Side-chain changes in an antibody Fv against an archaeal DUF2551 domain-containing protein

Target sequence: MGKKLSQADYDKIKRNIVKKLYASKAFVKGHLLYERLTSGIPSHLSGFVDDVLHELMKEEIVLLYGRTKHGDAYQLNVKKLKQIEDLIFNYSKEHK

Starting Fv: VH: EVQLQESGPSLVKPSQTLSLTCSVTGDSVTNSAWSWIRKFPGNKLEYMGYISFEGETHYHPSLKSRISITRDTSKNQYYLQLNSVTTEDTATYYCARDIMRYWGQGTSVTVSS VL: DIVLTQSPATLSVTPGDSVSLSCRASQSVSILLHWYQQKSHESPRLLIKYATRLVSGIPSRFSGSGSGTDFTLSINSVETEDFGMYFCQQFLQLPETFGGGTKLEIK

Predicted complex (target, then binder):
């Protein structure tokens, strides 16, 4: 992939991953498989999901829940709910 | 600012289908998860289910056989359909944005002959 | 289903009193618990999110504490506009469930 990812597209992927986890109650005991995080992302952006997911994990917003026979599973960190809310609700949209 | 407004009949006969509409302004139905919650006489609240921003639905197990939540993204609306109602379904029905919980004004529905 | 038990069912107080409302969960819900106020003829209003975080615009006399199974909503110096119903809600797992409510009324 020779294309540079715009910050807007990067942020959109980041927000979609966090929204999916939140809406699916992926906290504490809840989790989603990797394939669920990639679903619904435009094919030209799917190659960046790993980069975005790595950043979310480095920020400790997303945690590895565990490895299953169906792949890696992920969840949200309840200690980061403030940052999670900030990601889900576009700050510019809520303040305009 | 997000606004949600319920609409539909205030009176439904037993065995009929209750159909309600939630009109959303200030946000897109594709940007969040959207739920239906009802409050029975006596102040008991029940979370009925939701539709996710991807269109996936999740229902309360006790309602699963007769509930449907759908949406129309072009109208920015989502809907409740509850089949085979009885007087036990008499309640105030609220639509709500599930993330950061914002409630509509509620609509009173009576199930009576 | 996770059952939330609120106590007391009714709490009669004089304006100026400080009160605590209890919500107990049948199993741990971590901090994934909200508190709502509902006055007559109004929709529920979110007061406290994630057990302890005061929602923007809610008066600072409201506070929340607890985690796991035991949660408390405190109102320091109750004002006349505070009378009404208070509900807790868990959203750790489906189905989401609400407590039975506490009615705060004037003595």
């Amino acid at each position: 992939m020779g294309k540079k990812l715009s910050q807007a597209d990067y942020d959109k992927i980041k927000r979609n991953i966090v929204k999916k986890l939140y809406a699916s109650k992926a906290f504490v005991k809840g989790h989603l498989l990797y394939e669920r995080l990639t679903s619904g992302i435009p094919s030209h952006l799917s190659g960046f999901v790993d980069d975005v997911l790595h950043e979310l994990m480095k920020e400790e917003i997303v945690l590895l829940y565990g490895r299953t026979k169906h792949g890696d599973a992920y969840q949200l960190n309840v200690k980061k709910l403030k940052q999670i809310e900030d990601l889900i609700f576009n700050y510019s949209k809520e303040h305009k | 600012e997000v606004q949600l407004q319920e609409s539909g009949p205030s009176l439904v006969k037993p065995s009929q289908t209750l159909s309600l509409t939630c009109s959303v302004t200030g946000d897109s139905v594709t940007n969040s998860a959207w739920s239906w919650i009802r409050k029975f006489p006596g102040n008991k609240l029940e979370y009925m289910g939701y539709i996710s921003f991807e269109g996936e639905t999740h229902y309360h197990p006790s309602l699963k056989s007769r509930i449907s939540i759908t949406r129309d993204t072009s109208k920015n609306q989502y809907y409740l359909q509850l089949n085979s109602v009885t007087t036990e379904d008499t309640a105030t029905y609220y639509c709500a944005r599930d993330i950061m919980r914002y409630w509509g004004q509620g609509t009173s529905v009576t199930v009576s002959s | 289903d996770i059952v939330l038990t609120q106590s007391p069912a009714t709490l009669s107080v004089t304006p100026g009193d400080s009160v605590s409302l209890s919500c107990r969960a049948s199993q741990s819900v971590s901090i994934l618990l909200h508190w709502y106020q509902q006055k007559s003829h109004e929709s529920p209003r979110l007061l406290i999110k994630y057990a302890t975080r005061l929602v923007s615009g809610i008066p600072s006399r409201f506070s929340g504490s607890g985690s796991g199974t035991d949660f408390t909503l405190s109102i320091n110096s109750v004002e006349t506009e505070d009378f009404g119903m208070y509900f807790c809600q868990q959203f750790l797992q489906l189905p989401e469930t609400f407590g039975g409510g506490t009615k705060l009324e004037i003595k």

Residues are numbered sequentially along each chain, not by an antibody scheme. Every structure and binding outcome here came from prediction, not measurement.

The starting design sat with its heavy chain against the target's lysine-rich helix. Heavy Phe53 lay against target Lys19 and Lys20, while heavy Glu54 and Glu56 formed salt bridges with target Lys20 and Arg36, respectively. Heavy Ile99 reached target Tyr22, Ile88 and Phe89. Target Lys25, in a loop, paired with heavy Asp98 and light Glu96. On the neighbouring target helix, Glu85 engaged light Lys49 and Tyr50. Each design was made from, and compared with, the best sequence so far, called the parent sequence.

Design 1. Heavy Phe53Leu + heavy Met100Val was predicted to improve binding greatly. The leucine kept contact with target Lys19, though not Lys20. The valine touched target Phe89, as methionine had, and also Glu85, while heavy Ile99 gained target Lys19. Compact aliphatic side chains may have seated better against these helices, even though heavy Asp98 lost its salt bridge in this model. Neither change could be credited alone, and both entered the parent sequence.

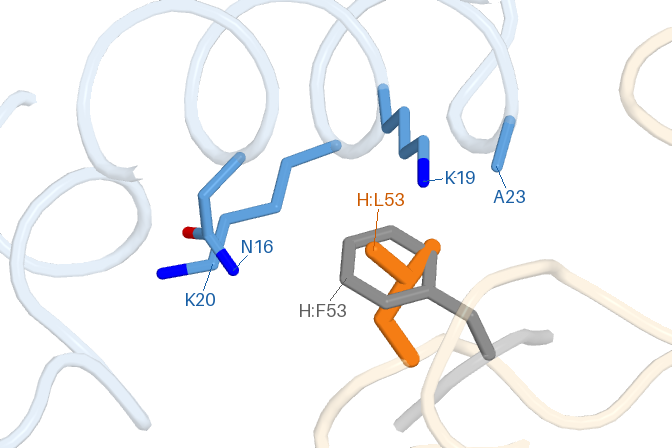
Heavy Phe53Leu beside target Asn16, Lys19, Lys20 and Ala23, with the old side chain gray, the new one orange and target residues blue. In every panel, a dashed line is a polar contact in that particular model; a bond that most other predictions lack is treated as absent in the text.

Design 2. When heavy Glu54Leu + light Glu96Ser was introduced, predicted binding was severely weakened. In the parent sequence, heavy Glu54 paired with target Arg36 and light Glu96 with target Lys25. The new design could not be placed reliably, so its contacts were unknown. Removing two acids from a binder facing a strongly basic surface was a likely cause, and both glutamates were kept.

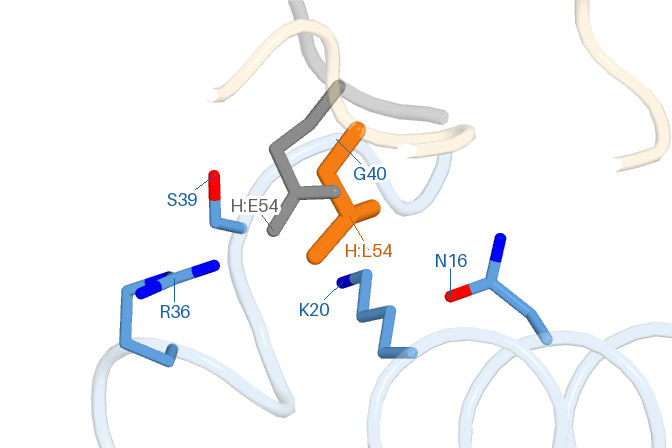
Heavy Glu54Leu, laid onto the earlier pose, with target Asn16, Lys20, Arg36, Ser39 and Gly40.

Design 3. After heavy Arg97Tyr + light Arg53Trp, the binder was predicted to hold the target more tightly than the parent sequence did. Light Arg53 had only grazed target Leu81 and Lys82, whereas tryptophan lay across both and reached Glu85. Its broad ring plausibly covered the leucine and the aliphatic stems of the charged residues. Heavy Arg97 had brushed target Phe89 and His95, and tyrosine made no lasting contact. Shedding positive charge may also have helped. Both changes were carried forward.

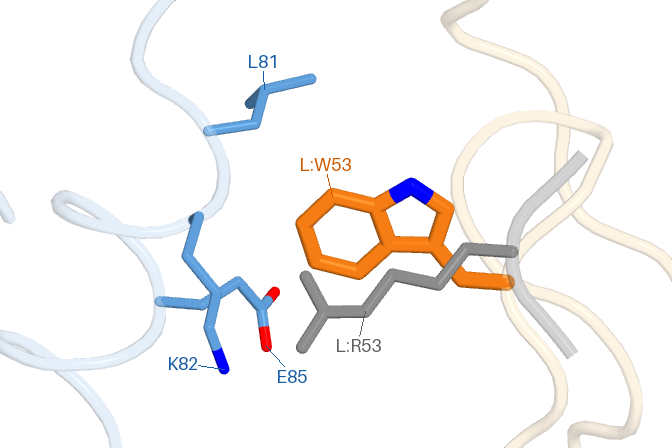
Light Arg53Trp with target Leu81, Lys82 and Glu85.

Design 4. Heavy Glu54Tyr + light Trp53Glu greatly weakened modelled binding. The tyrosine rested on target Arg36 and hydrogen-bonded to its backbone, but gave up the glutamate's salt bridge and its contacts with target Lys20 and Ser39. Light Glu53 replaced the ring's packing with a negative charge near target Glu85, which probably repelled it. The parent sequence was retained.

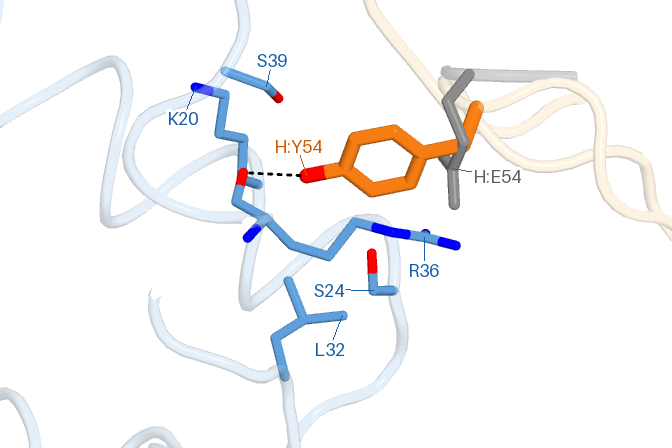
Heavy Glu54Tyr with target Lys20, Ser24, Leu32, Arg36 and Ser39, the old binder laid onto the new pose.

Design 5. The modelled interface after heavy Tyr97Leu + light Leu92Ala was plausibly less stable. Light Leu92 had covered target Val28, which alanine was apparently too short to reach. Neither residue at heavy 97 touched the target consistently, though heavy Ile99 slipped off target Lys19 and Ala23 and gained Lys25. Lost hydrophobic packing was the simplest explanation, and the design was set aside.

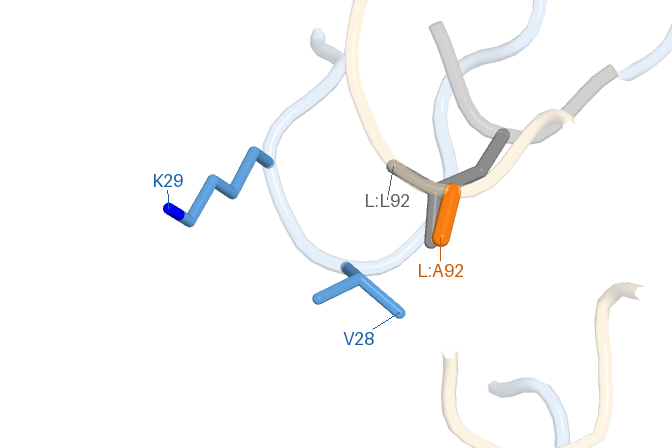
Light Leu92Ala with target Val28 and Lys29.

Design 6. Heavy Ile99Thr + light Leu94His was predicted to impair binding severely. Heavy Ile99 had nestled among target Lys19, Tyr22, Ala23 and Ile88, but the smaller, more polar threonine kept only Tyr22. Light Leu94 had lain along target Lys25, a contact that histidine did not maintain. Both changes thus removed nonpolar packing, and neither was kept.

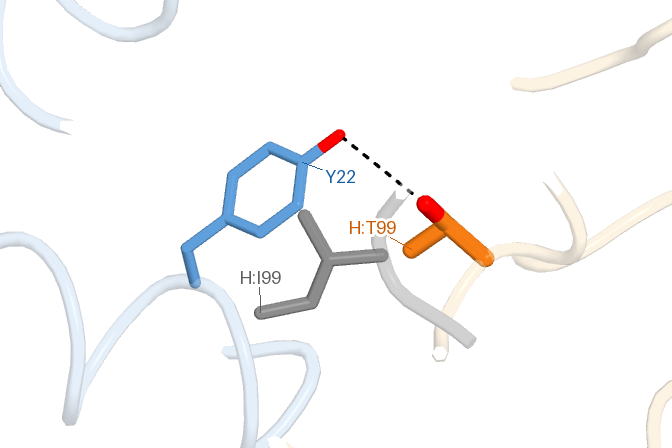
Heavy Ile99Thr with target Tyr22, the old binder laid onto the new pose.

Design 7. With heavy Tyr97Ile + heavy Ile99Thr introduced, predicted binding was weakened. Threonine touched target Tyr22 and Ala23 but again missed Lys19 and Ile88, while heavy Ile97 stayed clear of the target. A new hydrogen bond from heavy Tyr47 to target Lys25 evidently did not compensate. The loss was milder than in design 6, but the accompanying changes differed, so threonine's own cost remained uncertain. The parent sequence stood.

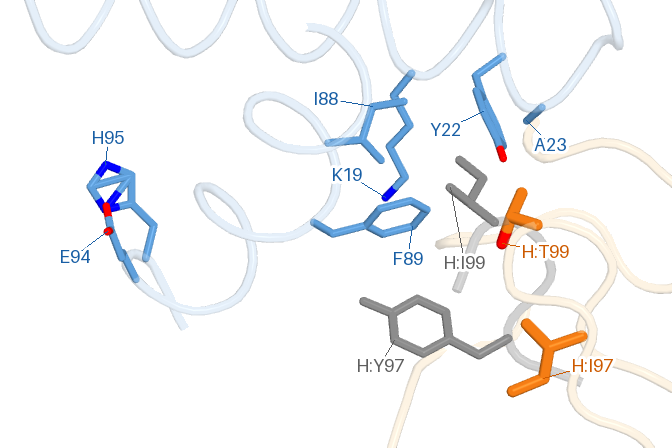
Heavy Ile99Thr + heavy Tyr97Ile with target Lys19, Tyr22, Ala23, Ile88, Phe89, Glu94 and His95.

Design 8. After heavy Asp27Lys + heavy Ile99Ala, the binder was expected to hold on far more loosely. Alanine touched target Tyr22 and Phe89 but lost Lys19, Ala23 and Ile88. Heavy Asp27 had made no regular contact, and lysine there brought a positive charge close to target Lys19. An underfilled hydrophobic site and charge repulsion could both have contributed. The changes were dropped.

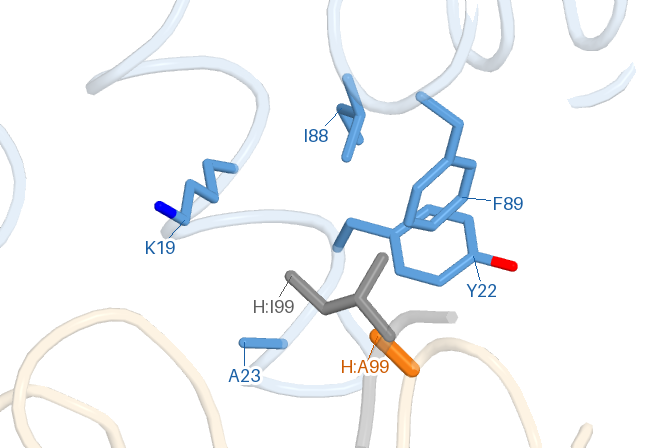
Heavy Ile99Ala with target Lys19, Tyr22, Ala23, Ile88 and Phe89.

Design 9. Heavy Asp27Gln + heavy Arg101Asn weakened computed binding. Heavy Arg101 had sat near the similarly charged target Lys25, so a neutral residue might have been expected to help. Neither new side chain engaged the target, and the contacts did not explain the loss. The parent sequence was kept.

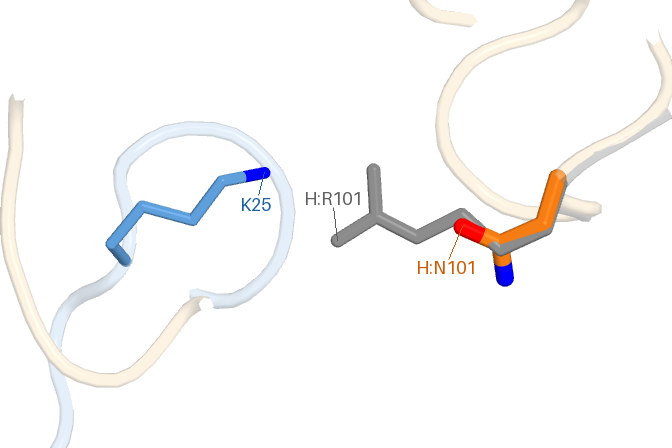
Heavy Arg101Asn with target Lys25.

Design 10. The modelled interface after light Tyr50Asn + light Gln93Arg was plausibly less stable. Light Tyr50 had hydrogen-bonded to target Tyr22 and Glu85 while lying against Leu81 and Glu85. Asparagine kept the Glu85 bond and the Leu81 contact, but lost the link to Tyr22 and the packing against Glu85. Light Arg93 leaned on target Lys29, which glutamine had only skimmed. That gain apparently did not offset the missing ring, and neither change was adopted.

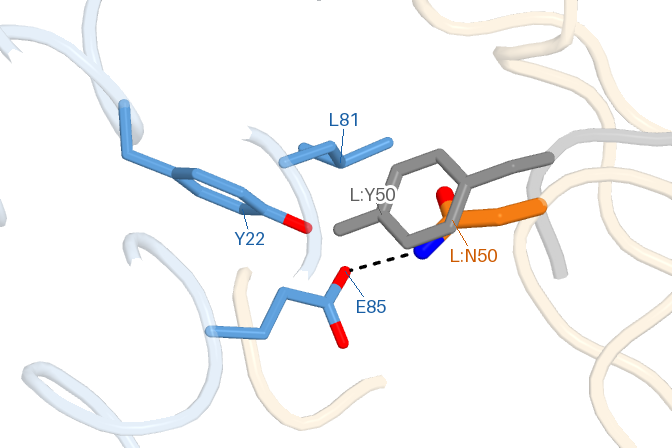
Light Tyr50Asn with target Tyr22, Leu81 and Glu85.

Design 11. Heavy Leu53Phe + heavy Tyr97Arg, both returns to starting residues, greatly impaired predicted binding. Leucine by now touched target Asn16, Lys19 and Lys20, and phenylalanine lost Asn16. Heavy Arg97 contacted target Phe89 but restored a positive charge facing a basic target. The result suggested that at least one of the earlier changes at these positions had mattered, and both stayed in the parent sequence.

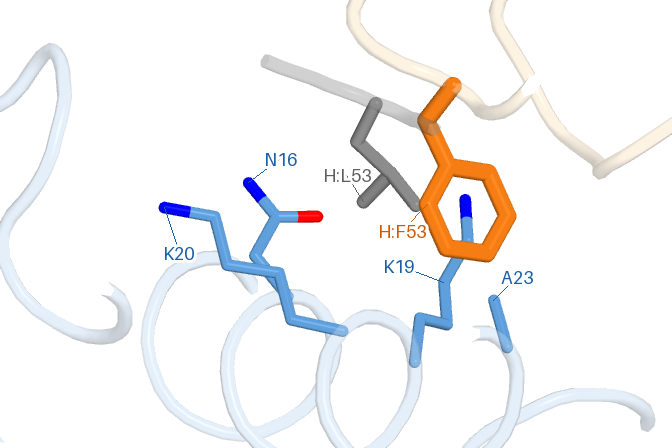
Heavy Leu53Phe with target Asn16, Lys19, Lys20 and Ala23.

Design 12. When heavy Gly26Ser + heavy Arg101Lys was introduced, predicted binding was left essentially unchanged. Heavy position 26 remained off the interface, and lysine kept a positive charge near target Lys25, as arginine had. Heavy Tyr50 gained a hydrogen bond to target Ser24 without evident benefit. These conservative changes were not carried forward.

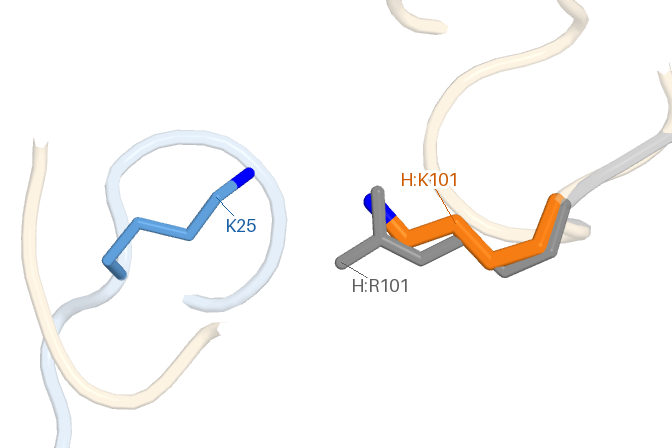
Heavy Arg101Lys with target Lys25.

Design 13. After heavy Tyr97Phe + light Tyr50Arg, the binder was predicted to grip the target more loosely. Arginine lay against target Leu81 and formed a salt bridge with Glu85, but tyrosine's hydrogen bond to target Tyr22 was gone. Light Trp53 also lost target Leu81 and Glu85, so the new ion pair may have come at a neighbour's expense. Heavy Phe97 made no persistent contact. The parent sequence stood.

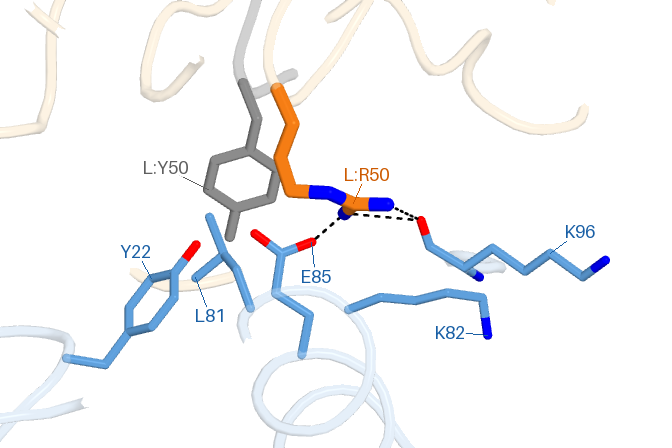
Light Tyr50Arg with target Tyr22, Leu81, Lys82, Glu85 and Lys96.

Design 14. Heavy Tyr97Phe + light Tyr50Thr greatly weakened predicted binding. Threonine touched only target Leu81, with no bond to Tyr22 or Glu85, and heavy Phe97 again stayed clear. This design differed from design 13 only at light 50, so threonine was predicted to be the poorer residue there, probably because it abandoned target Glu85. It was not kept.

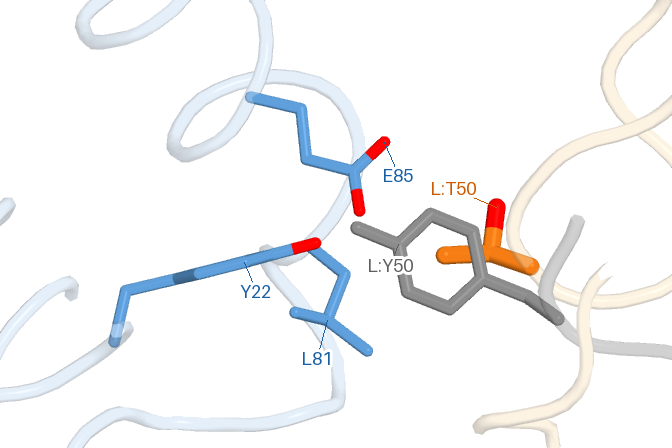
Light Tyr50Thr with target Tyr22, Leu81 and Glu85.

Design 15. The modelled interface after heavy Tyr50Phe + light Phe91Tyr was plausibly as stable as before. Heavy Phe50 still touched target Ala23 but could not hydrogen-bond to its backbone. Light Tyr91 kept target Phe27, added Tyr22 and Lys25, and bonded to the Tyr22 backbone. Elsewhere, heavy Asp98 lost its salt bridge with target Lys25. Gains and losses may have cancelled, and the parent sequence remained.

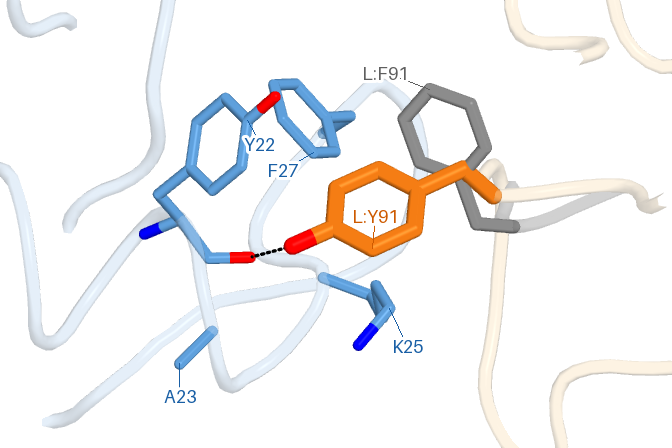
Light Phe91Tyr with target Tyr22, Ala23, Lys25 and Phe27.

The best sequence overall was design 3, carrying heavy Phe53Leu + heavy Arg97Tyr + heavy Met100Val + light Arg53Trp. Its interface was confidently modelled, and its predicted binding was far better than the starting design's.

Final Fv: VH: EVQLQESGPSLVKPSQTLSLTCSVTGDSVTNSAWSWIRKFPGNKLEYMGYISLEGETHYHPSLKSRISITRDTSKNQYYLQLNSVTTEDTATYYCAYDIVRYWGQGTSVTVSS VL: DIVLTQSPATLSVTPGDSVSLSCRASQSVSILLHWYQQKSHESPRLLIKYATWLVSGIPSRFSGSGSGTDFTLSINSVETEDFGMYFCQQFLQLPETFGGGTKLEIK

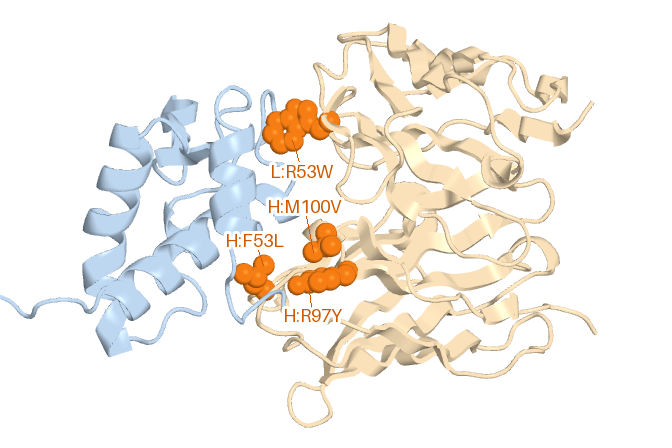
The final complex, with the target pale blue, the binder pale orange and side chains that differ from the start as orange spheres.

Changes always came in pairs, so preferences at single positions were largely inferred. The predictions favored aliphatic side chains on the target's helices: isoleucine at heavy 99 against target Tyr22, Ala23 and Ile88, leucine at heavy 53 along target Lys19 and Lys20, and valine at heavy 100 on target Phe89. Around target Leu81 and Glu85 they favored aromatics, with tryptophan at light 53 and tyrosine at light 50, the latter bonding to both target Tyr22 and Glu85. The basic sites suited acids, with heavy Glu54 facing target Arg36, and heavy Asp98 and light Glu96 facing target Lys25. Leucines at light 92 and 94 covered target Val28 and Lys25. Tyrosine at heavy 97 was favored too, though no direct contact explained it.

The predictions argued against shrinking heavy 99, light 50 or light 92, removing the paired glutamates, or placing an acid near target Glu85 or a lysine near target Lys19.